Researcher: The target is a DUF167 family protein from Rheinheimera: MLKPLPGGGFELRLYIQPGASRDQLVGLHDGAIKIAIKAPPVDGKANAYLQQLLADWFGVRKNQLQLVRGELNRQKTWHVAPPCQVPPEFSPYLEAL

The starting antibody Fv is: VH: EVQLVESGGGLVQPGGSLRLSCAASGFSLSTSQMHWVRQAPGKGLEWVAYIRPRRSSTSYADSVKGRFTISADTSKNTAYLQMNSLRAEDTAVYYCARLPVYTPGGPNKYYWGQGTLVTVSS VL: DIQMTQSPSSLSASVGDRVTITCRASQSIKLFLAWYQQKPGKAPKLLIYSASNLYSGVPSRFSGSRSGTDFTLTISSLQPEDFATYYCQQSFILPWTFGQGTKVEIK

Predicted structure:
């Protein structure tokens, strides 16, 4: 799910499927946004790859992406710092304002 | 100052091809998204395609899937619409645009180009 | 795909009138709705974004509101320069879609 944060930016609750043939926003998985990624299922590589992927999707710098929970877990919580905007692909997952 | 300038429109026969350009200035295309919207003569607005250049994320209207390809050259700050297998119903003014989405934490600027006419006729 | 249904398709009104244009989404689009004004031979201009936020430089006589999936553009006191066609547009789910337009004629 995608949640607006006080002061701007977003919280992303993700479920990560590593080792995929392509990067893809798949849909919902147990209340998290399921994302398939090409990176191998090695946590350090997966997190670094995901940071860059999210930065590109949101159109922000890498340092605007912070992993706040789930470093060693498929379920991950990221923060996207402002300035940023919702990518068109992510709008259905925005929690109620 | 933000500016979007379309070019490449013209007259083309059915089955032909045409490439439209959208030159952006005043913002970086690499950190943004671009849309193409068209308007047939005397008709309403129809969304055509979208690109987010850094991941080559694209989406197309069903009416153009398989025939049109949106792309971007971030070194030239320019988006493109390659139109193949053109049909009479593709006749329209084509606009490139930076369209509004929800943006918490600050205002965005939203812009349309002036449009370029594509006429598909024998 | 989300269908956007505008009404009316056209209207005639006098200078000074209050004008109301409605747009209904076929499903929830939350606040992801914009209103545009388009004059003949010109690109559309953004009036309202996020259902009710007035875009910079747009006169305060324009306003937008939402009730569920029903959205309203209001011109509180119609001016001669408001002769145009108005479109709503959802930006919630790709493909993004526009209403069919409302032509406002000054009479």
């Amino acid at each position: 799910m995608l949640k607006p944060l006080p002061g701007g930016g977003f919280e992303l609750r993700l479920y990560i499927q590593p080792g995929a043939s392509r990067d893809q926003l798949v849909g919902l998985h147990d209340g998290a946004i399921k994302i398939a990624i090409k990176a191998p299922p090695v946590d350090g590589k997966a997190n670094a790859y995901l940071q860059q992927l999210l930065a590109d999707w949101f159109g922000v710098r890498k340092n605007q992406l912070q992993l706040v929970r789930g470093e060693l877990n498929r379920q991950k919580t990221w923060h996207v710092a402002p300035p940023c905007q919702v990518p068109p692909e992510f709008s259905p997952y925005l929690e109620a304002l | 100052e933000v500016q979007l300038v379309e070019s490449g429109g013209g007259l083309v026969q059915p089955g032909g091809s045409l490439r439209l350009s959208c030159a952006a200035s005043g913002f970086s295309l690499s950190t943004s998204q671009m849309h193409w919207v068209r308007q047939a003569p005397g008709k309403g607005l129809e969304w055509v395609a979208y690109i987010r250049p850094r991941r080559s994320s694209t989406s197309y209207a069903d009416s153009v899937k398989g025939r049109f390809t949106i792309s971007a050259d971030t070194s030239k700050n320019t988006a493109y619409l390659q139109m193949n297998s053109l049909r009479a119903e593709d006749t329209a003014v084509y606009y490139c645009a930076r369209l509004p989405v929800y943006t918490p934490g600050g205002p965005n600027k939203y812009y349309w180009g002036q449009g370029t006419l594509v006429t598909v006729s024998s | 795909d989300i269908q956007m249904t505008q009404s009316p398709s056209s209207l005639s009104a006098s200078v000074g009138d209050r004008v109301t244009i409605t747009c209904r989404a076929s499903q929830s689009i939350k606040l992801f709705l914009a209103w545009y004004q388009q004059k003949p031979g010109k690109a559309p201009k953004l009036l309202i974004y996020s259902a009710s936020n007035l875009y910079s430089g747009v006169p305060s006589r324009f306003s937008g509101s939402r009730s569920g999936t029903d959205f309203t553009l209001t011109i509180s006191s119609l001016q001669p320069e408001d002769f145009a066609t108005y479109y709503c547009q959802q930006s919630f789910i790709l493909p993004w879609t526009f209403g069919q337009g409302t032509k406002v004629e000054i009479k």

Modeller: All structures and binding outcomes here are computed predictions, with no experiment behind them.

Researcher: The first variant combines H:R54L, L:F92G and L:I93F, with H: and L: marking the antibody chains, each numbered sequentially, and target residues unprefixed. H:R54 forms a salt bridge with D56 and hydrogen-bonds to the V60 backbone. L:F92 lies against S91 and P92, its backbone bonding to S91, while L:I93 only grazes them. How is predicted binding affected?

Modeller: It isn't, really. H:L54 still touches D56 but loses the polar bonds, and L:G92 makes little contact. Meanwhile L:F93 covers P92 and L:K30 hydrogen-bonds to that residue's backbone, so gains may offset losses. The start remains the running best.

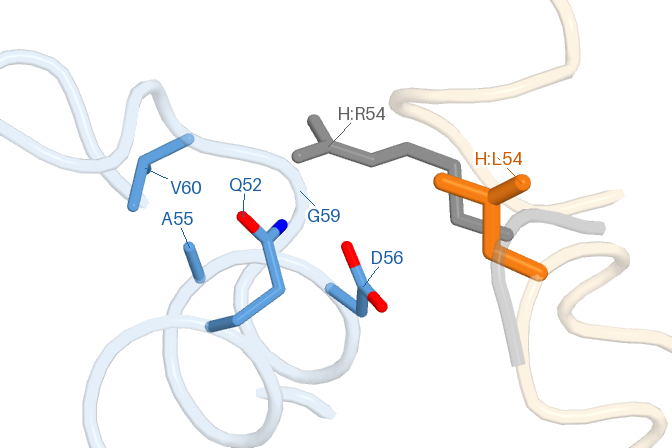
H:R54L is shown near target D56 and V60, with the old side chain gray, the new one orange and target residues blue. Each close-up shows one of several predicted models, with close polar atoms joined by dashes; the text counts only contacts that most of the models share.

Researcher: L:L31, in CDR-L1, just brushes L97. Would ordering L:L31T give me a better binder than I have now?

Modeller: No, an equivalent one is predicted. Threonine finds no lasting contact, H:Y102 leaves L97, and L:F92 loses its bond to S91. These contacts seem to matter little here.

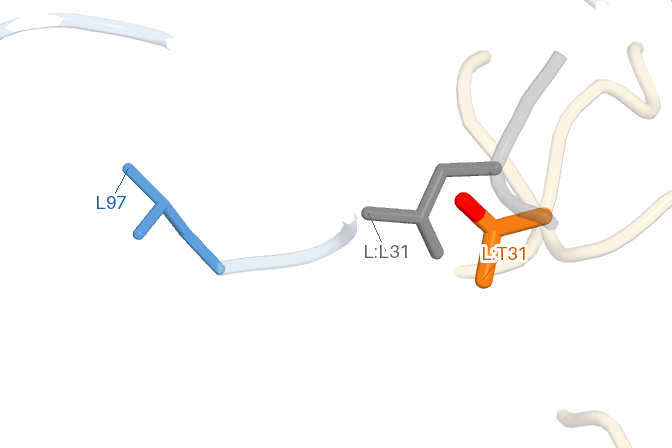
L:L31T is shown beside target L97.

Researcher: H:R55 in CDR-H2 pairs with D23 and D56 and leans on L53, while H:T103 in CDR-H3 rests on Q85. Does H:R55K with H:T103S weaken the interaction?

Modeller: No, the modelled interaction is essentially unaffected. Lysine keeps the D23 salt bridge and the L53 contact, trading D56 for W57, while serine only skims C84. Keeping a long, positive side chain probably preserves what matters at H:55.

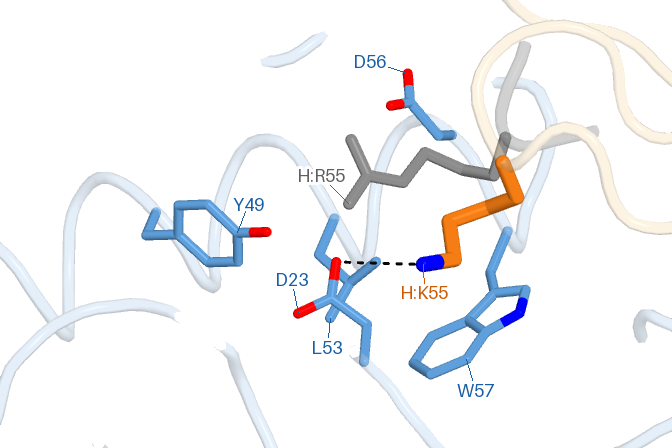
H:R55K is shown among target D23, L53, D56 and W57.

Researcher: H:S57 in CDR-H2 hardly reaches W57 and E89. What is the expected outcome of H:S57R relative to the running best?

Modeller: Likely comparable. Arginine lies against target W57, but that contact may only repay the cost of restraining a flexible side chain.

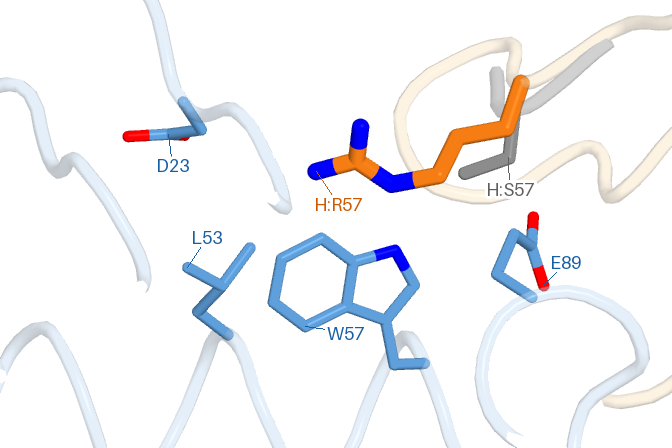
H:S57R is shown with target W57 and E89.

Researcher: H:Y102 in CDR-H3 sits among F10, V86, L94 and L97, with a backbone-to-backbone hydrogen bond to V86. Is binding worse or better with H:Y102F?

Modeller: Neither; it is predicted to be about the same. Phenylalanine keeps L94 and L97 but loses F10 and V86, including the bond. The ring may supply most of this residue's value, though the contacts don't explain why the losses cost so little.

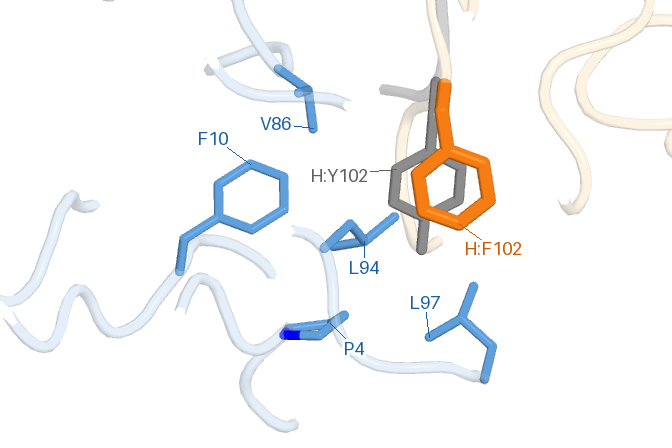
H:Y102F is shown among target F10, V86, L94 and L97.

Researcher: Back at H:S57, with its faint contacts to W57 and E89, how does H:S57N affect binding?

Modeller: Hardly at all, in the prediction. Asparagine is just as marginal to both, so it probably adds nothing that serine lacks.

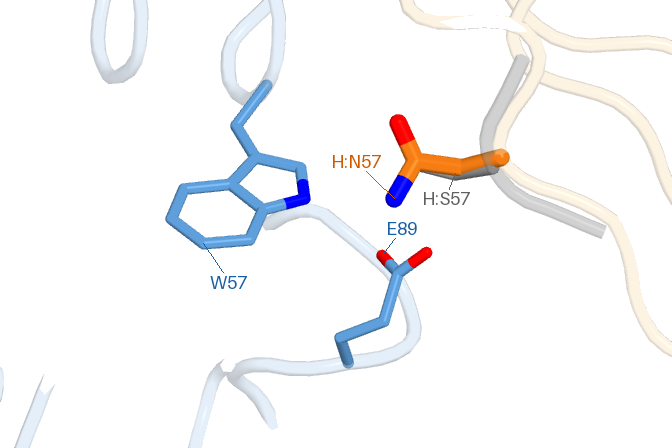
H:S57N is shown near target W57 and E89.

Researcher: L:F32 in CDR-L1 presses against target S91 and L94. Would L:F32S give me a better binder?

Modeller: No, it is expected to be equivalent. Serine has no stable contact, and the backbone hydrogen bond to target S91 passes from L:F92 to L:S91. The large ring apparently brings little net benefit.

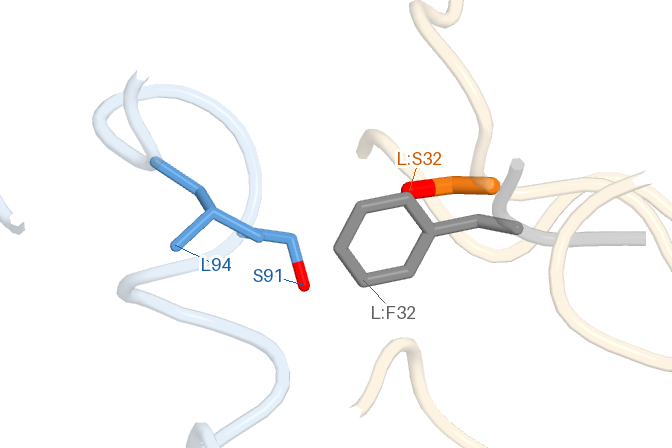
L:F32S is shown beside target S91 and L94.

Researcher: H:S57 is still at the fringe of W57 and E89, and H:T103 rests on Q85. Does H:S57Q with H:T103I weaken the interaction?

Modeller: No, computed binding is essentially unchanged. Glutamine touches and hydrogen-bonds to W57, isoleucine keeps Q85, and L:K30 bonds to the P92 backbone. As with arginine, reaching W57 from H:57 seems to earn little. The start is still the running best.

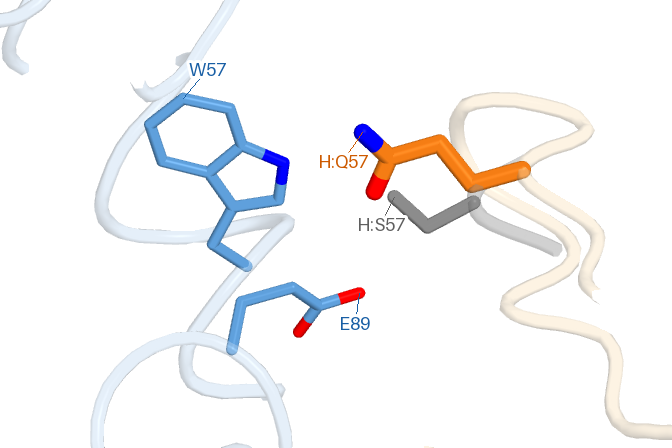
H:S57Q is shown with target W57 and E89.

Researcher: Returning to the L:F32 ring against S91 and L94, what is the expected outcome of L:F32L?

Modeller: Likely much improved, and it becomes the running best. Leucine itself only grazes those residues, and L:F92 loses its bond to S91. Elsewhere, H:R54 gains G59, H:Y102 gains P4 and L:L94 gains E89. Leucine may let the partners settle together while keeping nonpolar bulk that serine lacks, but the contacts don't fully explain so large a gain.

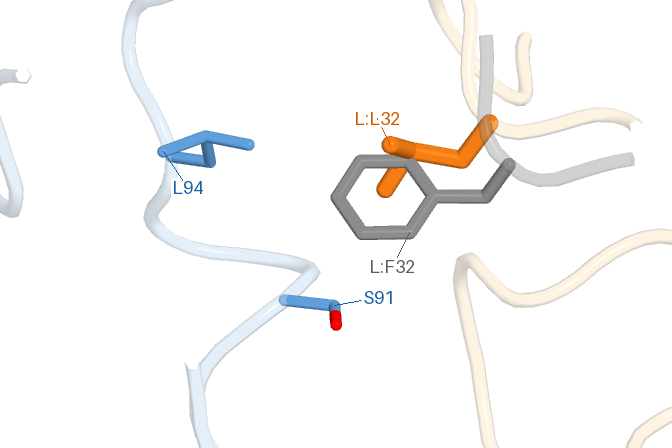
L:F32L is shown beside target S91 and L94.

Researcher: Now H:V101 touches Q85 and L:L31 touches L97, while H:Y102 contacts P4, F10, V86 and L94 and bonds to the V86 backbone. Is binding worse or better with H:V101K, H:Y102H and L:L31F?

Modeller: Far worse, by prediction, and the binder shifts on the target. Lysine has no steady partner, histidine only brushes L94, and L:F31 lies on L94 and A96. H:Q33 picks up V86 and P88, but H:T103 leaves Q85 and the CDR-H2 contacts rearrange. Losing the tyrosine's nonpolar cluster is a plausible cause, though the mutations aren't separated.

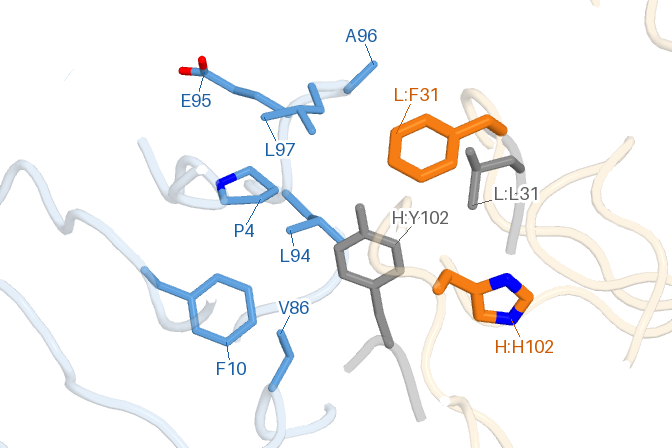
H:Y102H and L:L31F are shown with target P4, F10, V86, L94, A96 and L97.

Researcher: In the running best, H:T103 rests on Q85, and L:L94 in CDR-L3 on P88 and E89. How is binding affected by H:T103S with L:L94F?

Modeller: Positively, in the prediction, so both join L:F32L. Serine keeps Q85 and phenylalanine keeps P88. H:V101 also reaches P88 and H:R55 pairs with D56, while H:R54 loses G59 and its bonds to the A55 and V60 backbones. Aromatic rings stack well on proline, which may explain the gain, but neither mutation appears alone.

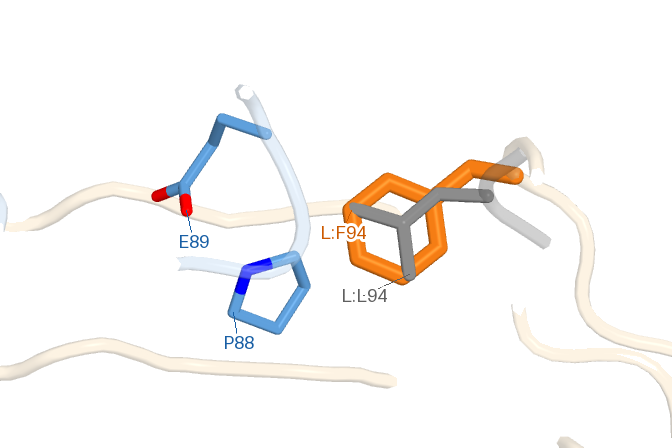
L:L94F is shown near target P88 and E89.

Researcher: H:Q33 in CDR-H1 has no stable target contact, H:V101 touches Q85 and P88, and L:F92 covers S91 and P92. Would ordering H:Q33D, H:V101T and L:F92I together give me a better binder?

Modeller: Yes, a better one is predicted, and all three carry forward. Threonine hydrogen-bonds to the V86 backbone and nestles against V86 and P88. H:D33 only skims P88, as L:I92 does S91 and P92. Elsewhere, H:S103 bonds to the C84 backbone, H:Y110 bonds to Q85, and H:S57 meets E89. Threonine adds a hydroxyl to a valine-like shape, which plausibly suits this accessible backbone, though the credit belongs to the set.

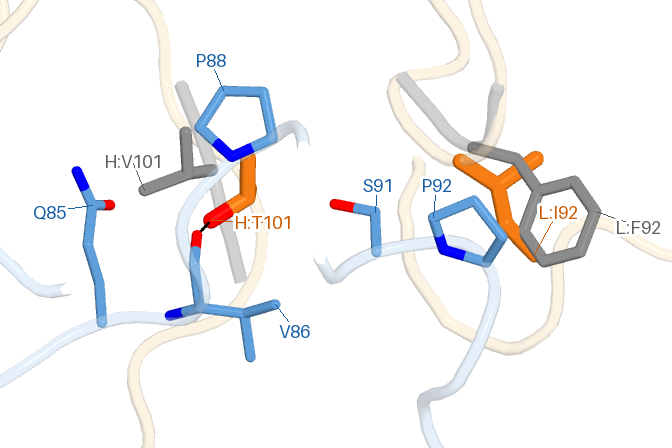
H:V101T and L:F92I are shown with target Q85, V86, P88, S91 and P92.

Researcher: H:R55 now forms a salt bridge with D23 and lies along L53, D56 and W57. Does H:R55Q weaken the interaction?

Modeller: Yes, it weakens the modelled interaction, so arginine stays. Glutamine retains only W57, while H:T101 loses its packing against V86 and H:Y102 leaves P4. Lysine keeps the D23 bridge in an earlier, tolerated variant, so the positive charge probably matters.

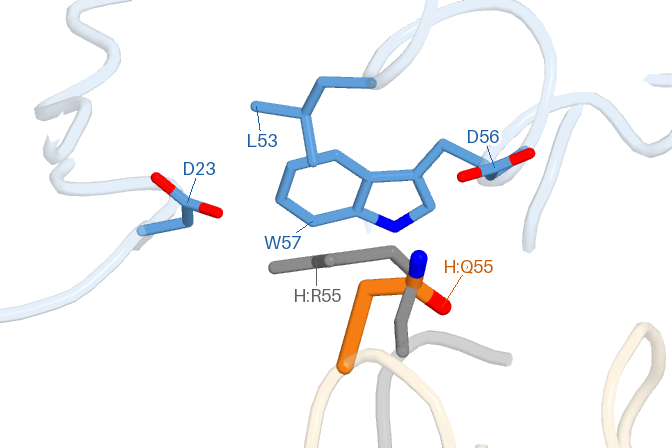
H:R55Q is shown among target D23, L53, D56 and W57.

Researcher: L:F94 sits against P88. What is the expected outcome of L:F94Y relative to the running best?

Modeller: Likely severely impaired. Tyrosine still sits on P88, and H:T101 even gains a backbone hydrogen bond to Q85, so the contacts don't explain it. Perhaps the added hydroxyl is crowded or buried without a partner.

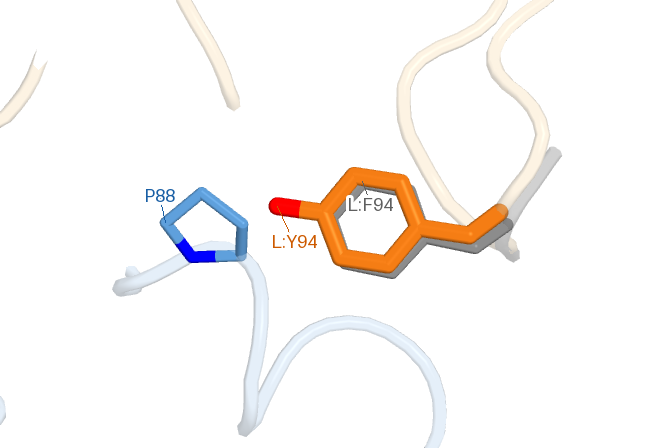
L:F94Y is shown beside target P88.

Researcher: H:S103 bonds to the C84 backbone and touches Q85, the L:S91 backbone bonds to target S91, and L:F94 covers P88. Is binding worse or better with H:S103N, L:S91D and L:F94I?

Modeller: Much worse, as computed. Asparagine keeps Q85 without the C84 bond, aspartate scarcely reaches S91, and isoleucine stays on P88. H:Y50 and H:S57 also lose contacts with E89. Lost hydrogen bonds, a poorly placed charge or the missing ring could each contribute.

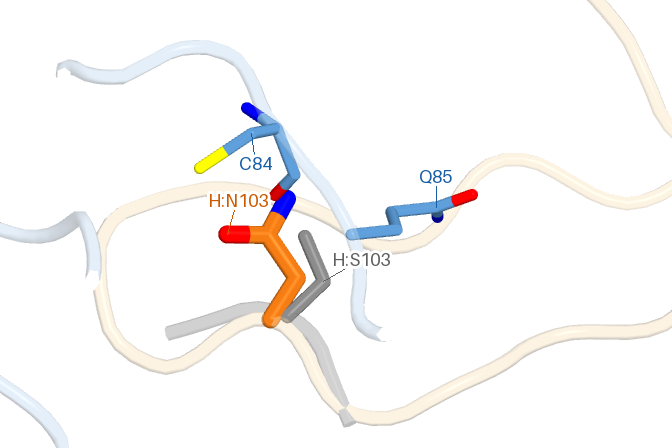
H:S103N is shown with target C84 and Q85.

Researcher: H:P104 in CDR-H3 rests on F10, L:I93 on P92 and L:F94 on P88. How is binding affected by H:P104E, L:I93L and L:F94Y?

Modeller: Very negatively, in the prediction. Glutamate contacts G9 and F10 and makes a backbone-to-backbone bond with C84, but H:S103 loses both C84 and Q85. Leucine keeps P92, while tyrosine only grazes P88 and E89. L:F94Y is very damaging alone and may suffice to explain this, leaving the other two unresolved.

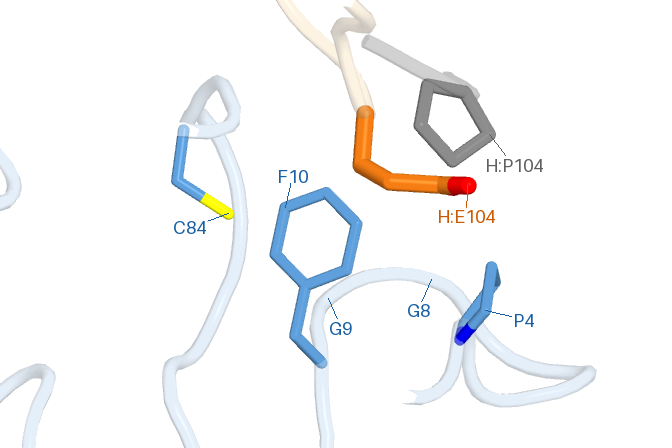
H:P104E is shown near target G9, F10 and C84.

Researcher: Which design is best overall?

Modeller: The one carrying H:Q33D, H:V101T, H:T103S, L:F32L, L:F92I and L:L94F. It is predicted to bind far better than the start, with a confidently modelled interface: VH: EVQLVESGGGLVQPGGSLRLSCAASGFSLSTSDMHWVRQAPGKGLEWVAYIRPRRSSTSYADSVKGRFTISADTSKNTAYLQMNSLRAEDTAVYYCARLPTYSPGGPNKYYWGQGTLVTVSS VL: DIQMTQSPSSLSASVGDRVTITCRASQSIKLLLAWYQQKPGKAPKLLIYSASNLYSGVPSRFSGSRSGTDFTLTISSLQPEDFATYYCQQSIIFPWTFGQGTKVEIK

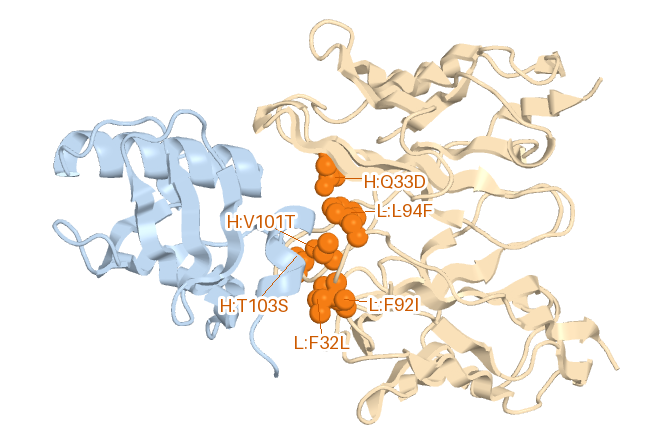
The final complex is shown with the target pale blue, the binder pale orange and the side chains that differ from the start as orange spheres.

Researcher: What does this target want from a binder?

Modeller: The predictions favor a close fit along the target loop from P83 to L97. In CDR-H3, that means small hydroxyl-bearing residues at H:101 and H:103 to bond with the V86 and C84 backbones, although both arrive alongside other mutations. Between them, tyrosine or phenylalanine at H:102 meets the nonpolar patch around L94.

They also favor phenylalanine at L:94 against P88, which H:Y50 and L:W96 help surround, and a positive side chain at H:55 facing D23. Leucine at L:32, near target L94, beats both phenylalanine and serine and is the clearest single gain.

They argue against tyrosine at L:94 and neutral glutamine at H:55. New charges at H:101, H:104 or L:91 and histidine at H:102 deserve caution, though each appears only within a poorly faring combination. Enlarging H:57 brings no predicted benefit, even when it adds contacts.